Mutating a minibinder against an Anaerococcus toxin

The target is the toxin component of a putative toxin-antitoxin system from Anaerococcus.

Target sequence: MNKRDIDVIVNKLIKKAGSNDLKDIISYLDIKIKKYDGKSFYLKNKNNKYIYLDINTPEEKQDFALAHELGHSILHNSEIGQSFIYRVKSQQIENEANYFAFKILGKEIDPTYNFTINQYANMLNVNEEVIEYVVEG

Starting binder: SMTLEQLIPLLKKYGDPEDSAVQELILKLKMFMQGYEPDIEDMEEIKELMEKLVEKFEDKDSFNELLFLVLEQFVDDFELFIEELKELQQ

Modelled complex:
């Protein structure tokens, strides 16, 4: 899935939810947010949808972590049944979720600042690899 | 989505370390993660171990509800995948 496809998906989701606020979008999708001690993930169990957020995530990074898992729920929900994805996650799958999170949070790279990747990452409260993917050709 | 790689830490943290089904499931998942290509029988064995643990949840104070929900979902996913493999093999 390319970045343009993700842009379309994000814009349609915001329109359908009637809000660009992350918590409103998650509520619109009937996804429950829970915290636990471990790496964050999205879980669908029967008709119940959950995002389990790593309790150790710093407060300033919690919105991005939440948007990242929401990205998985929207973009990566339907591979050969969900069973095949459970062996190894690809960097591309993570890149797509990071891009989704970047866009749904309304983040932008302003090139007029002429910042380094590190400086953009700090300013936008994301990891450097997120900036690297967003700016990649 | 949770991967099988992520299930191993949950089993270690919330599973009963003295339960042979927990021990055996962790071992089989590690072999799967090392690139061993499981056949239908291997997938059935993993599913059966997960089903056994799901069945035990109701009577275990130490069994975490999160682990239960995760195992229950993996059982459903494995059942679907096993059926797909059987269709390919006839």
């Amino acid at each position: 899935m390319n970045k343009r496809d993700i842009d379309v998906i994000v814009n349609k989701l915001i329109k359908k939810a009637g809000s660009n606020d992350l918590k409103d979008i998650i509520s619109y999708l009937d996804i429950k947010i829970k915290k636990y001690d471990g790496k964050s993930f999205y879980l669908k169990n029967k008709n119940n949808k959950y995002i389990y957020l790593d309790i150790n995530t710093p407060e300033e990074k919690q919105d991005f972590a939440l948007a990242h898992e929401l990205g998985h729920s929207i973009l990566h929900n339907s591979e050969i049944g969900q069973s095949f994805i459970y062996r190894v996650k690809s960097q591309q799958i993570e890149n797509e979720a990071n891009y989704f999170a970047f866009k749904i949070l309304g983040k932008e790279i302003d090139p007029t600042y002429n910042f380094t990747i590190n400086q953009y990452a700090n300013m936008l409260n994301v990891n450097e690899e997120v900036i690297e993917y967003v700016v990649e050709g | 989505s949770m991967t099988l790689e992520q299930l191993i830490p949950l089993l270690k943290k919330y599973g009963d370390p003295e339960d042979s089904a927990v021990q055996e499931l962790i071992l089989k998942l590690k072999m799967f993660m090392q690139g061993y290509e499981p056949d239908i029988e291997d997938m059935e064995e993993i599913k059966e171990l997960m089903e056994k643990l799901v069945e035990k949840f109701e009577d275990k104070d130490s069994f975490n509800e999160l682990l239960f929900l995760v195992l229950e979902q993996f059982v459903d996913d494995f059942e679907l995948f096993i059926e797909e493999l059987k269709e390919l093999q006839q």

All structures and outcomes here come from computation, not from experiment.

What happens when the starting binder takes two mutations, L to E at position 4 and L to K at position 66? The mutant ranks far lower and is dropped. In the starting design, L4 in the first helix rests against the target's Y86 and shares a backbone hydrogen bond with it, while L66 in the fourth helix nestles among the target's Y36, F41 and Y52. Charged side chains probably suit these aromatic surroundings poorly, but the mutant cannot be placed reliably on the target, and neither mutation can be blamed alone.

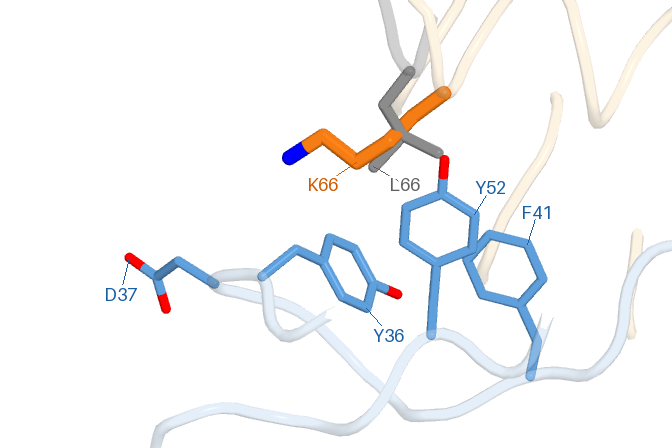
L to K at position 66 beside the target's Y36, F41 and Y52, with the old side chain gray, the new one orange and target residues blue. Each close-up shows one of several predicted models, with close polar atoms joined by dashes; the text follows the consensus of the predictions, so the two can differ.

Does F to L at position 32, in the second helix, make a difference? The ranking hardly moves, so the starting design remains the running best. F32 lies against the target's R87 and hydrogen bonds to it through its backbone, whereas leucine makes no lasting contact. These interactions seem dispensable.

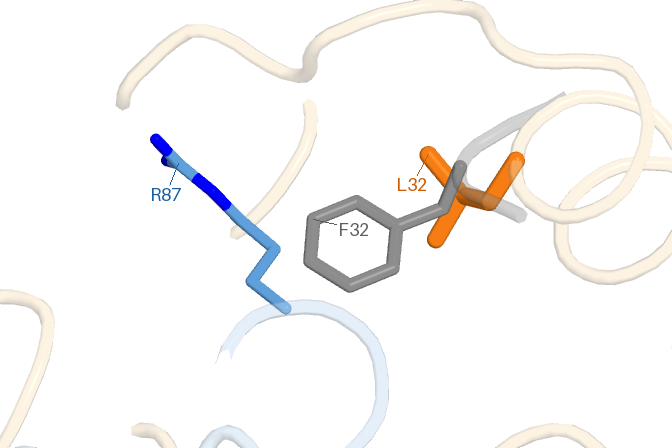
F to L at position 32, shown with the target's R87.

How about Q to H at position 6, in the first helix? Predicted binding is about the same, and the mutation is not kept. Glutamine only grazes the target's K39, S40 and F41, while histidine leans on K39 and F41 and hydrogen bonds to the backbone of S40. The binder also shifts: its S1 meets the target's H72 and its E5 forms a salt bridge with the target's K39, but its K13 loses a hydrogen bond to the target's D37 backbone. The gains and the loss may cancel.

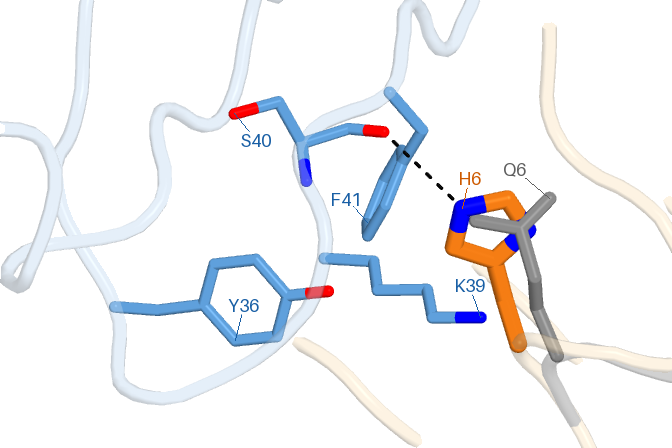
Q to H at position 6, near the target's K39, S40 and F41.

What follows from E to V at position 37 together with E to Q at position 72? This mutant is expected to be a weaker binder and is set aside. The binder's E37, in a loop, pairs with the target's R87, and its E72, in the fourth helix, pairs with the target's K46. Both salt bridges vanish, although Q72 still hydrogen bonds to the target's N45, and the binder's M33 also loses touch with R87. Removing acids that face basic residues is a plausible cause, with each mutation's share unknown.

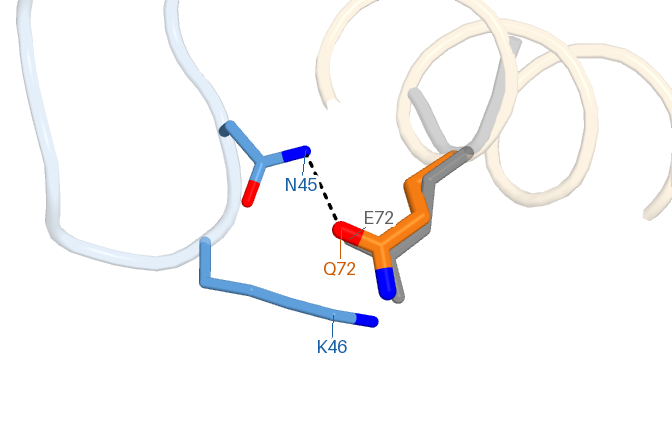
E to Q at position 72, with the target's N45 and K46.

And if the mutations are E to D at position 72 and L to H at position 80? The mutant ranks about level with the running best, which stays in place. Aspartate is shorter than glutamate but equally charged, and it preserves the hydrogen bond to the target's N45 and the salt bridge with its K46. Position 80, farther along the fourth helix, makes no consistent contact with either side chain.

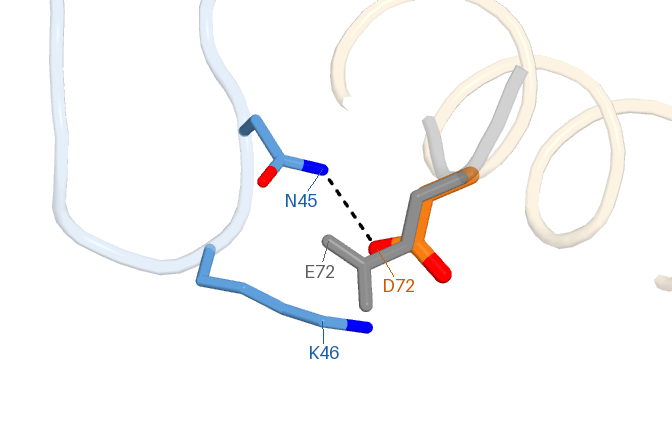
E to D at position 72, with the target's N45 and K46.

How does the binder respond to P to E at position 38 and Q to Y at position 73? It is predicted to bind much more weakly, so neither is retained. Beforehand, the loop residue P38 just brushes the target's R87, and Q73 in the fourth helix rests on the target's L43. Tyrosine may be too bulky there, or losing proline may loosen the loop, but the modelled complex is too uncertain to tell.

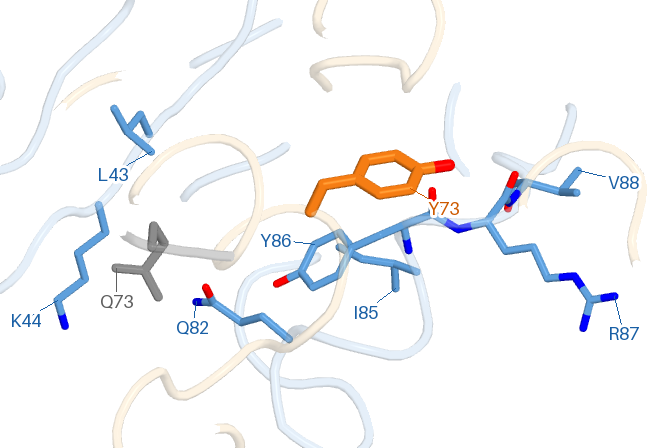
Q to Y at position 73, with target residues including L43, K44 and Y86.

What comes of L to V at position 4 with L to M at position 66? The modelled interface improves, and this mutant becomes the running best. V4 keeps the backbone hydrogen bond with the target's Y86 but no longer lies against that residue. M66 occupies the same patch of target Y36, F41 and Y52 as leucine, and the binder's F78 gains contact with the target's I85. Unlike the charged pair tried here earlier, these residues are nonpolar, which probably suits the site, though either could account for the gain.

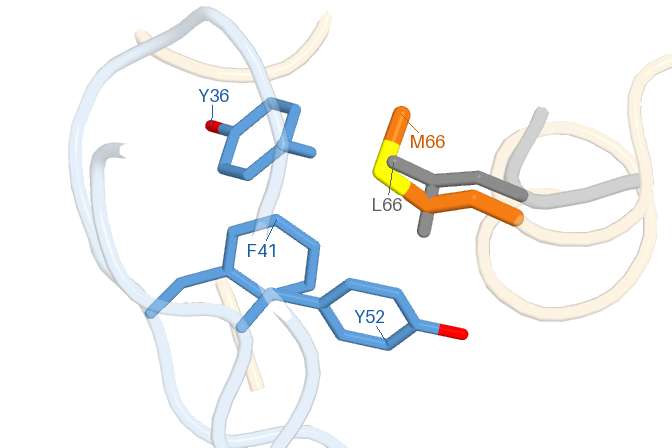
L to M at position 66, among the target's Y36, F41 and Y52.

Where do K to F at position 13 and V to A at position 70 leave the design? It ranks far lower, and both are discarded. In the running best, K13 in the first helix forms a salt bridge with the target's D37 and hydrogen bonds to its backbone, while V70 in the fourth helix touches the target's F41. Phenylalanine cannot make those polar bonds, and alanine offers less nonpolar surface. Either could matter, but no dependable arrangement of the mutant complex emerges.

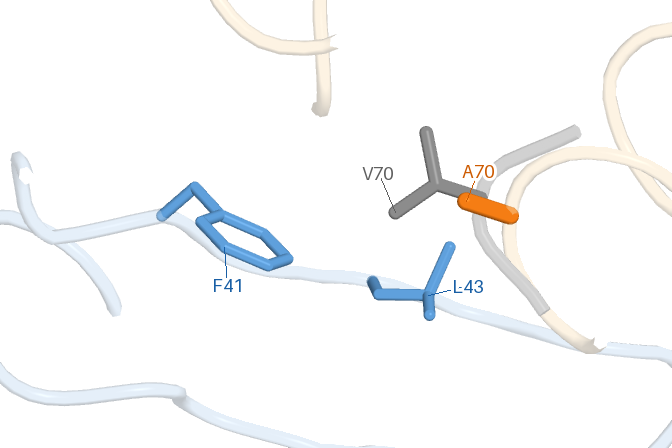
V to A at position 70, next to the target's F41 and L43.

Does L to I at position 10, in the first helix, matter? It is expected to help, and it joins the running best. Leucine contacts the target's Y36, while isoleucine reaches both Y36 and F41. Branching closer to the backbone seems to fit this aromatic pair better, even though the binder's F78 gives up its contact with the target's I85.

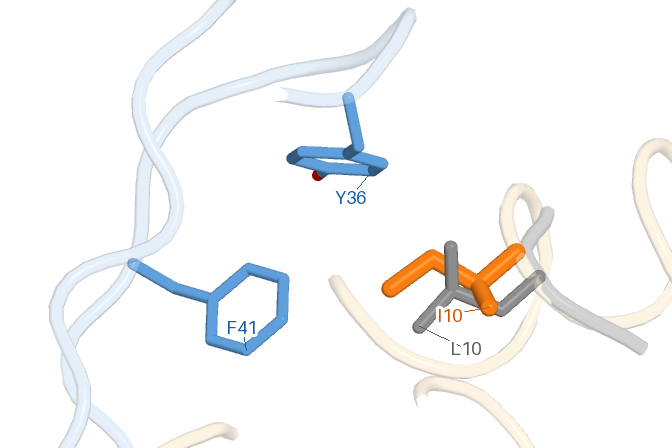
L to I at position 10, beside the target's Y36 and F41.

What about D to Q at position 77 and F to L at position 78, neighbors in the fourth helix? Together they are expected to hurt, and the running best stands. D77 sits against the target's Y86, whereas Q77 only skims the target's Q82. L78 finds the target's F84, where F78 has no steady partner, and the binder's Q6 and F32 gain contacts with the target's S40 and I85, respectively. The loss at Y86 may outweigh these additions, but the contacts alone do not settle it.

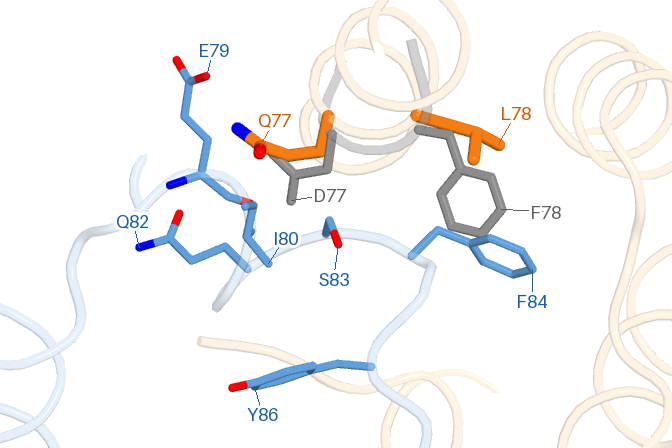
D to Q at position 77 and F to L at position 78, with target residues including Q82, F84 and Y86.

What if F to L at position 78 comes with G to Y at position 35? Predicted binding is essentially unchanged, and the pair is not adopted. Position 35, in a loop, hydrogen bonds to the target's R87 through its backbone, which tyrosine does as well. L78 again meets the target's F84, and further new contacts with the target's S83 and F84 bring no clear benefit. This points to position 77 as the likelier cause of the previous drop, although L78 is never tested alone.

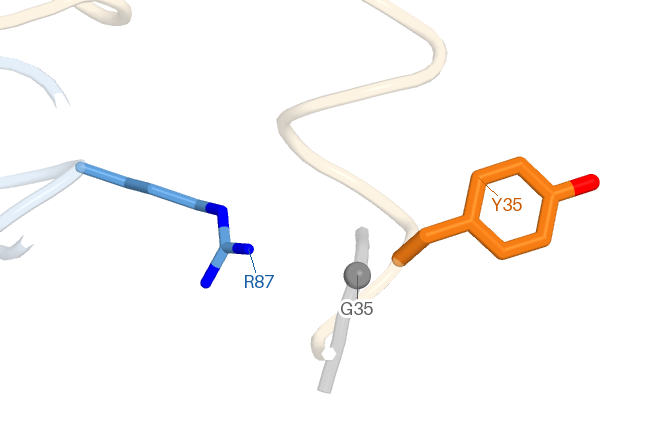
G to Y at position 35, shown with the target's R87.

How do M to A at position 33 and E to F at position 72 fare? The modelled interface deteriorates sharply, and the mutant is dropped. M33 in the second helix lies against the target's R87, and E72 bonds with the target's N45 and K46, but neither replacement holds a contact. The binder's I10 also parts from the target's F41, among other rearrangements. The result fits a preference for an acid at position 72, though losing methionine may contribute too.

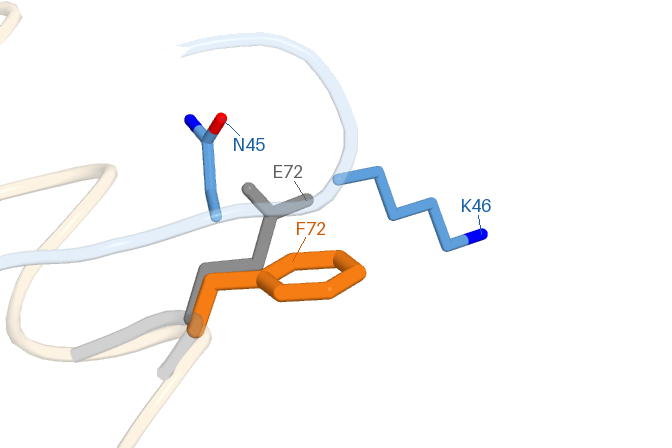
E to F at position 72, with the target's N45 and K46.

What does L to N at position 69, in the fourth helix, do by itself? The mutant is expected to be a much weaker binder, so leucine stays. L69 presses against the target's N45 and Y50 and hydrogen bonds to N45 through its backbone. Asparagine still makes a hydrogen bond to N45 but loses the close packing, which suggests that the nonpolar side chain is what counts.

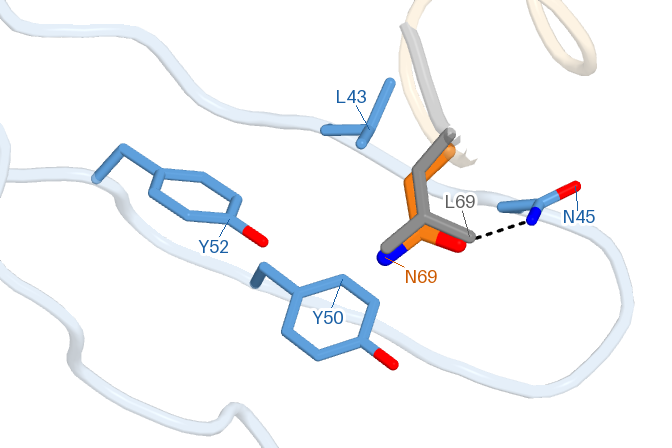
L to N at position 69, near the target's N45, Y50 and Y52.

Do S to Q at position 1 and G to E at position 35 alter the picture? The mutant ranks about the same and is not carried forward. At the binder's tip, S1 has only glancing contacts, and Q1 makes a backbone hydrogen bond to the target's K89. E35 retains the backbone bond to the target's R87, as tyrosine does, so the side chain at position 35 seems to matter little.

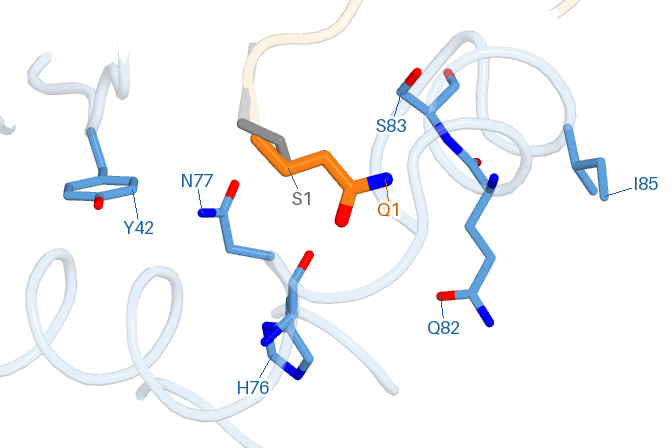
S to Q at position 1, with target residues including Y42 and H76.

What is the effect of Q to H at position 6 combined with Q to A at position 73? This mutant is predicted to bind more tightly and becomes the running best. Position 6 trades a hydrogen bond to the target's K89 for packing against its K39 and F41 and a bond to its S40 backbone. A73 only grazes the target's L43, on which glutamine rests. The binder's V4 and L29 now meet the target's F84 and its M43 meets the target's I85, while some contacts with the target's R87 and V88 disappear. Alanine may make room for this rearrangement, but histidine's neutral result comes from an earlier design, so neither mutation can claim the credit.

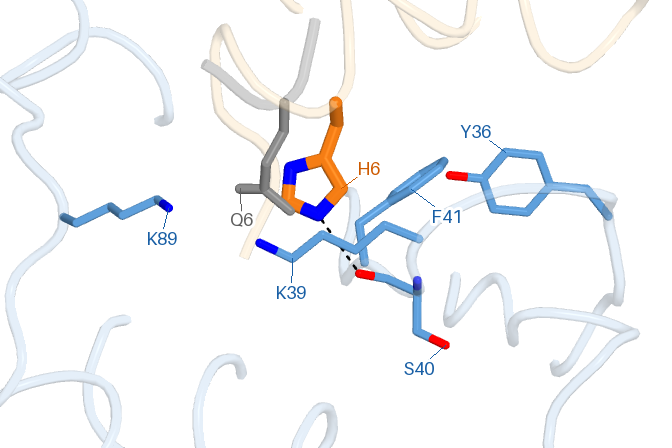
Q to H at position 6, near the target's K39, S40, F41 and K89.

How does L to N at position 69 play out in this new setting? It again ranks far lower and is rejected. This time asparagine touches the target's Y50 and hydrogen bonds to its Y50 and Y52, but leucine's contacts with the target's N45 are gone. New polar bonds apparently cannot replace the fit of leucine, even with added contacts from the binder's A73 and F81.

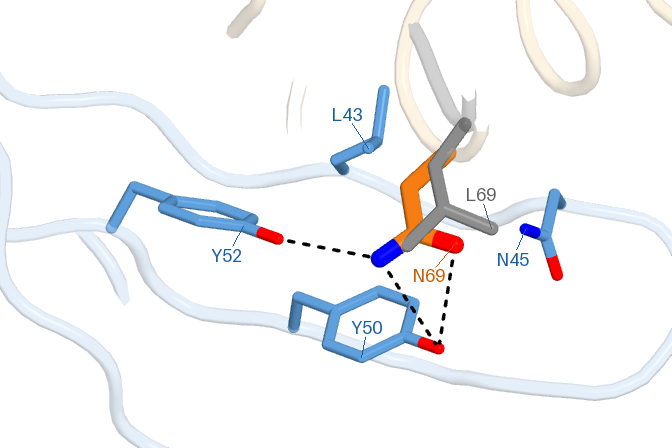
L to N at position 69, with the target's L43, N45, Y50 and Y52.

The best design overall ranks far higher than the start. It carries L to V at position 4, Q to H at position 6, L to I at position 10, L to M at position 66 and Q to A at position 73.

Final binder: SMTVEHLIPILKKYGDPEDSAVQELILKLKMFMQGYEPDIEDMEEIKELMEKLVEKFEDKDSFNEMLFLVLEAFVDDFELFIEELKELQQ

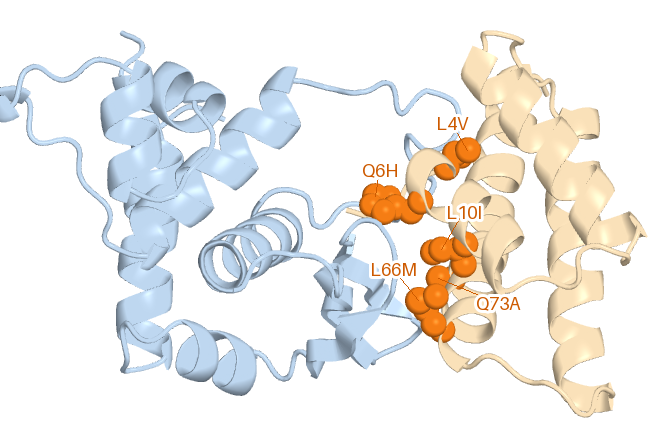
The whole final complex, with the target pale blue, the binder pale orange and side chains that differ from the start as orange spheres.

The predictions favor a binder that covers the target's Y36, F41 and Y52 with nonpolar side chains, here I10, M66 and V70, and keeps L69 against the target's N45 and Y50. Positions 10 and 69 have the clearest evidence, because each is mutated alone. V4 with M66, and H6 with A73, are favored as pairs. In the final model, a second nonpolar patch, the target's I80, F84, I85 and Y86, is met by binder residues including V4, L29, F74, F78 and F81.

Around these patches, the predictions appear to favor lysine at position 13 facing the target's D37, an acid at position 72 near the target's N45 and K46, and aspartate at position 77, all inferred from paired mutations. Binder positions 1, 32, 35 and 80 tolerate the replacements tried. The predictions argue against asparagine at position 69 and, less certainly, against charges at positions 4 and 66, a smaller side chain at position 70 and a bulky ring at position 73.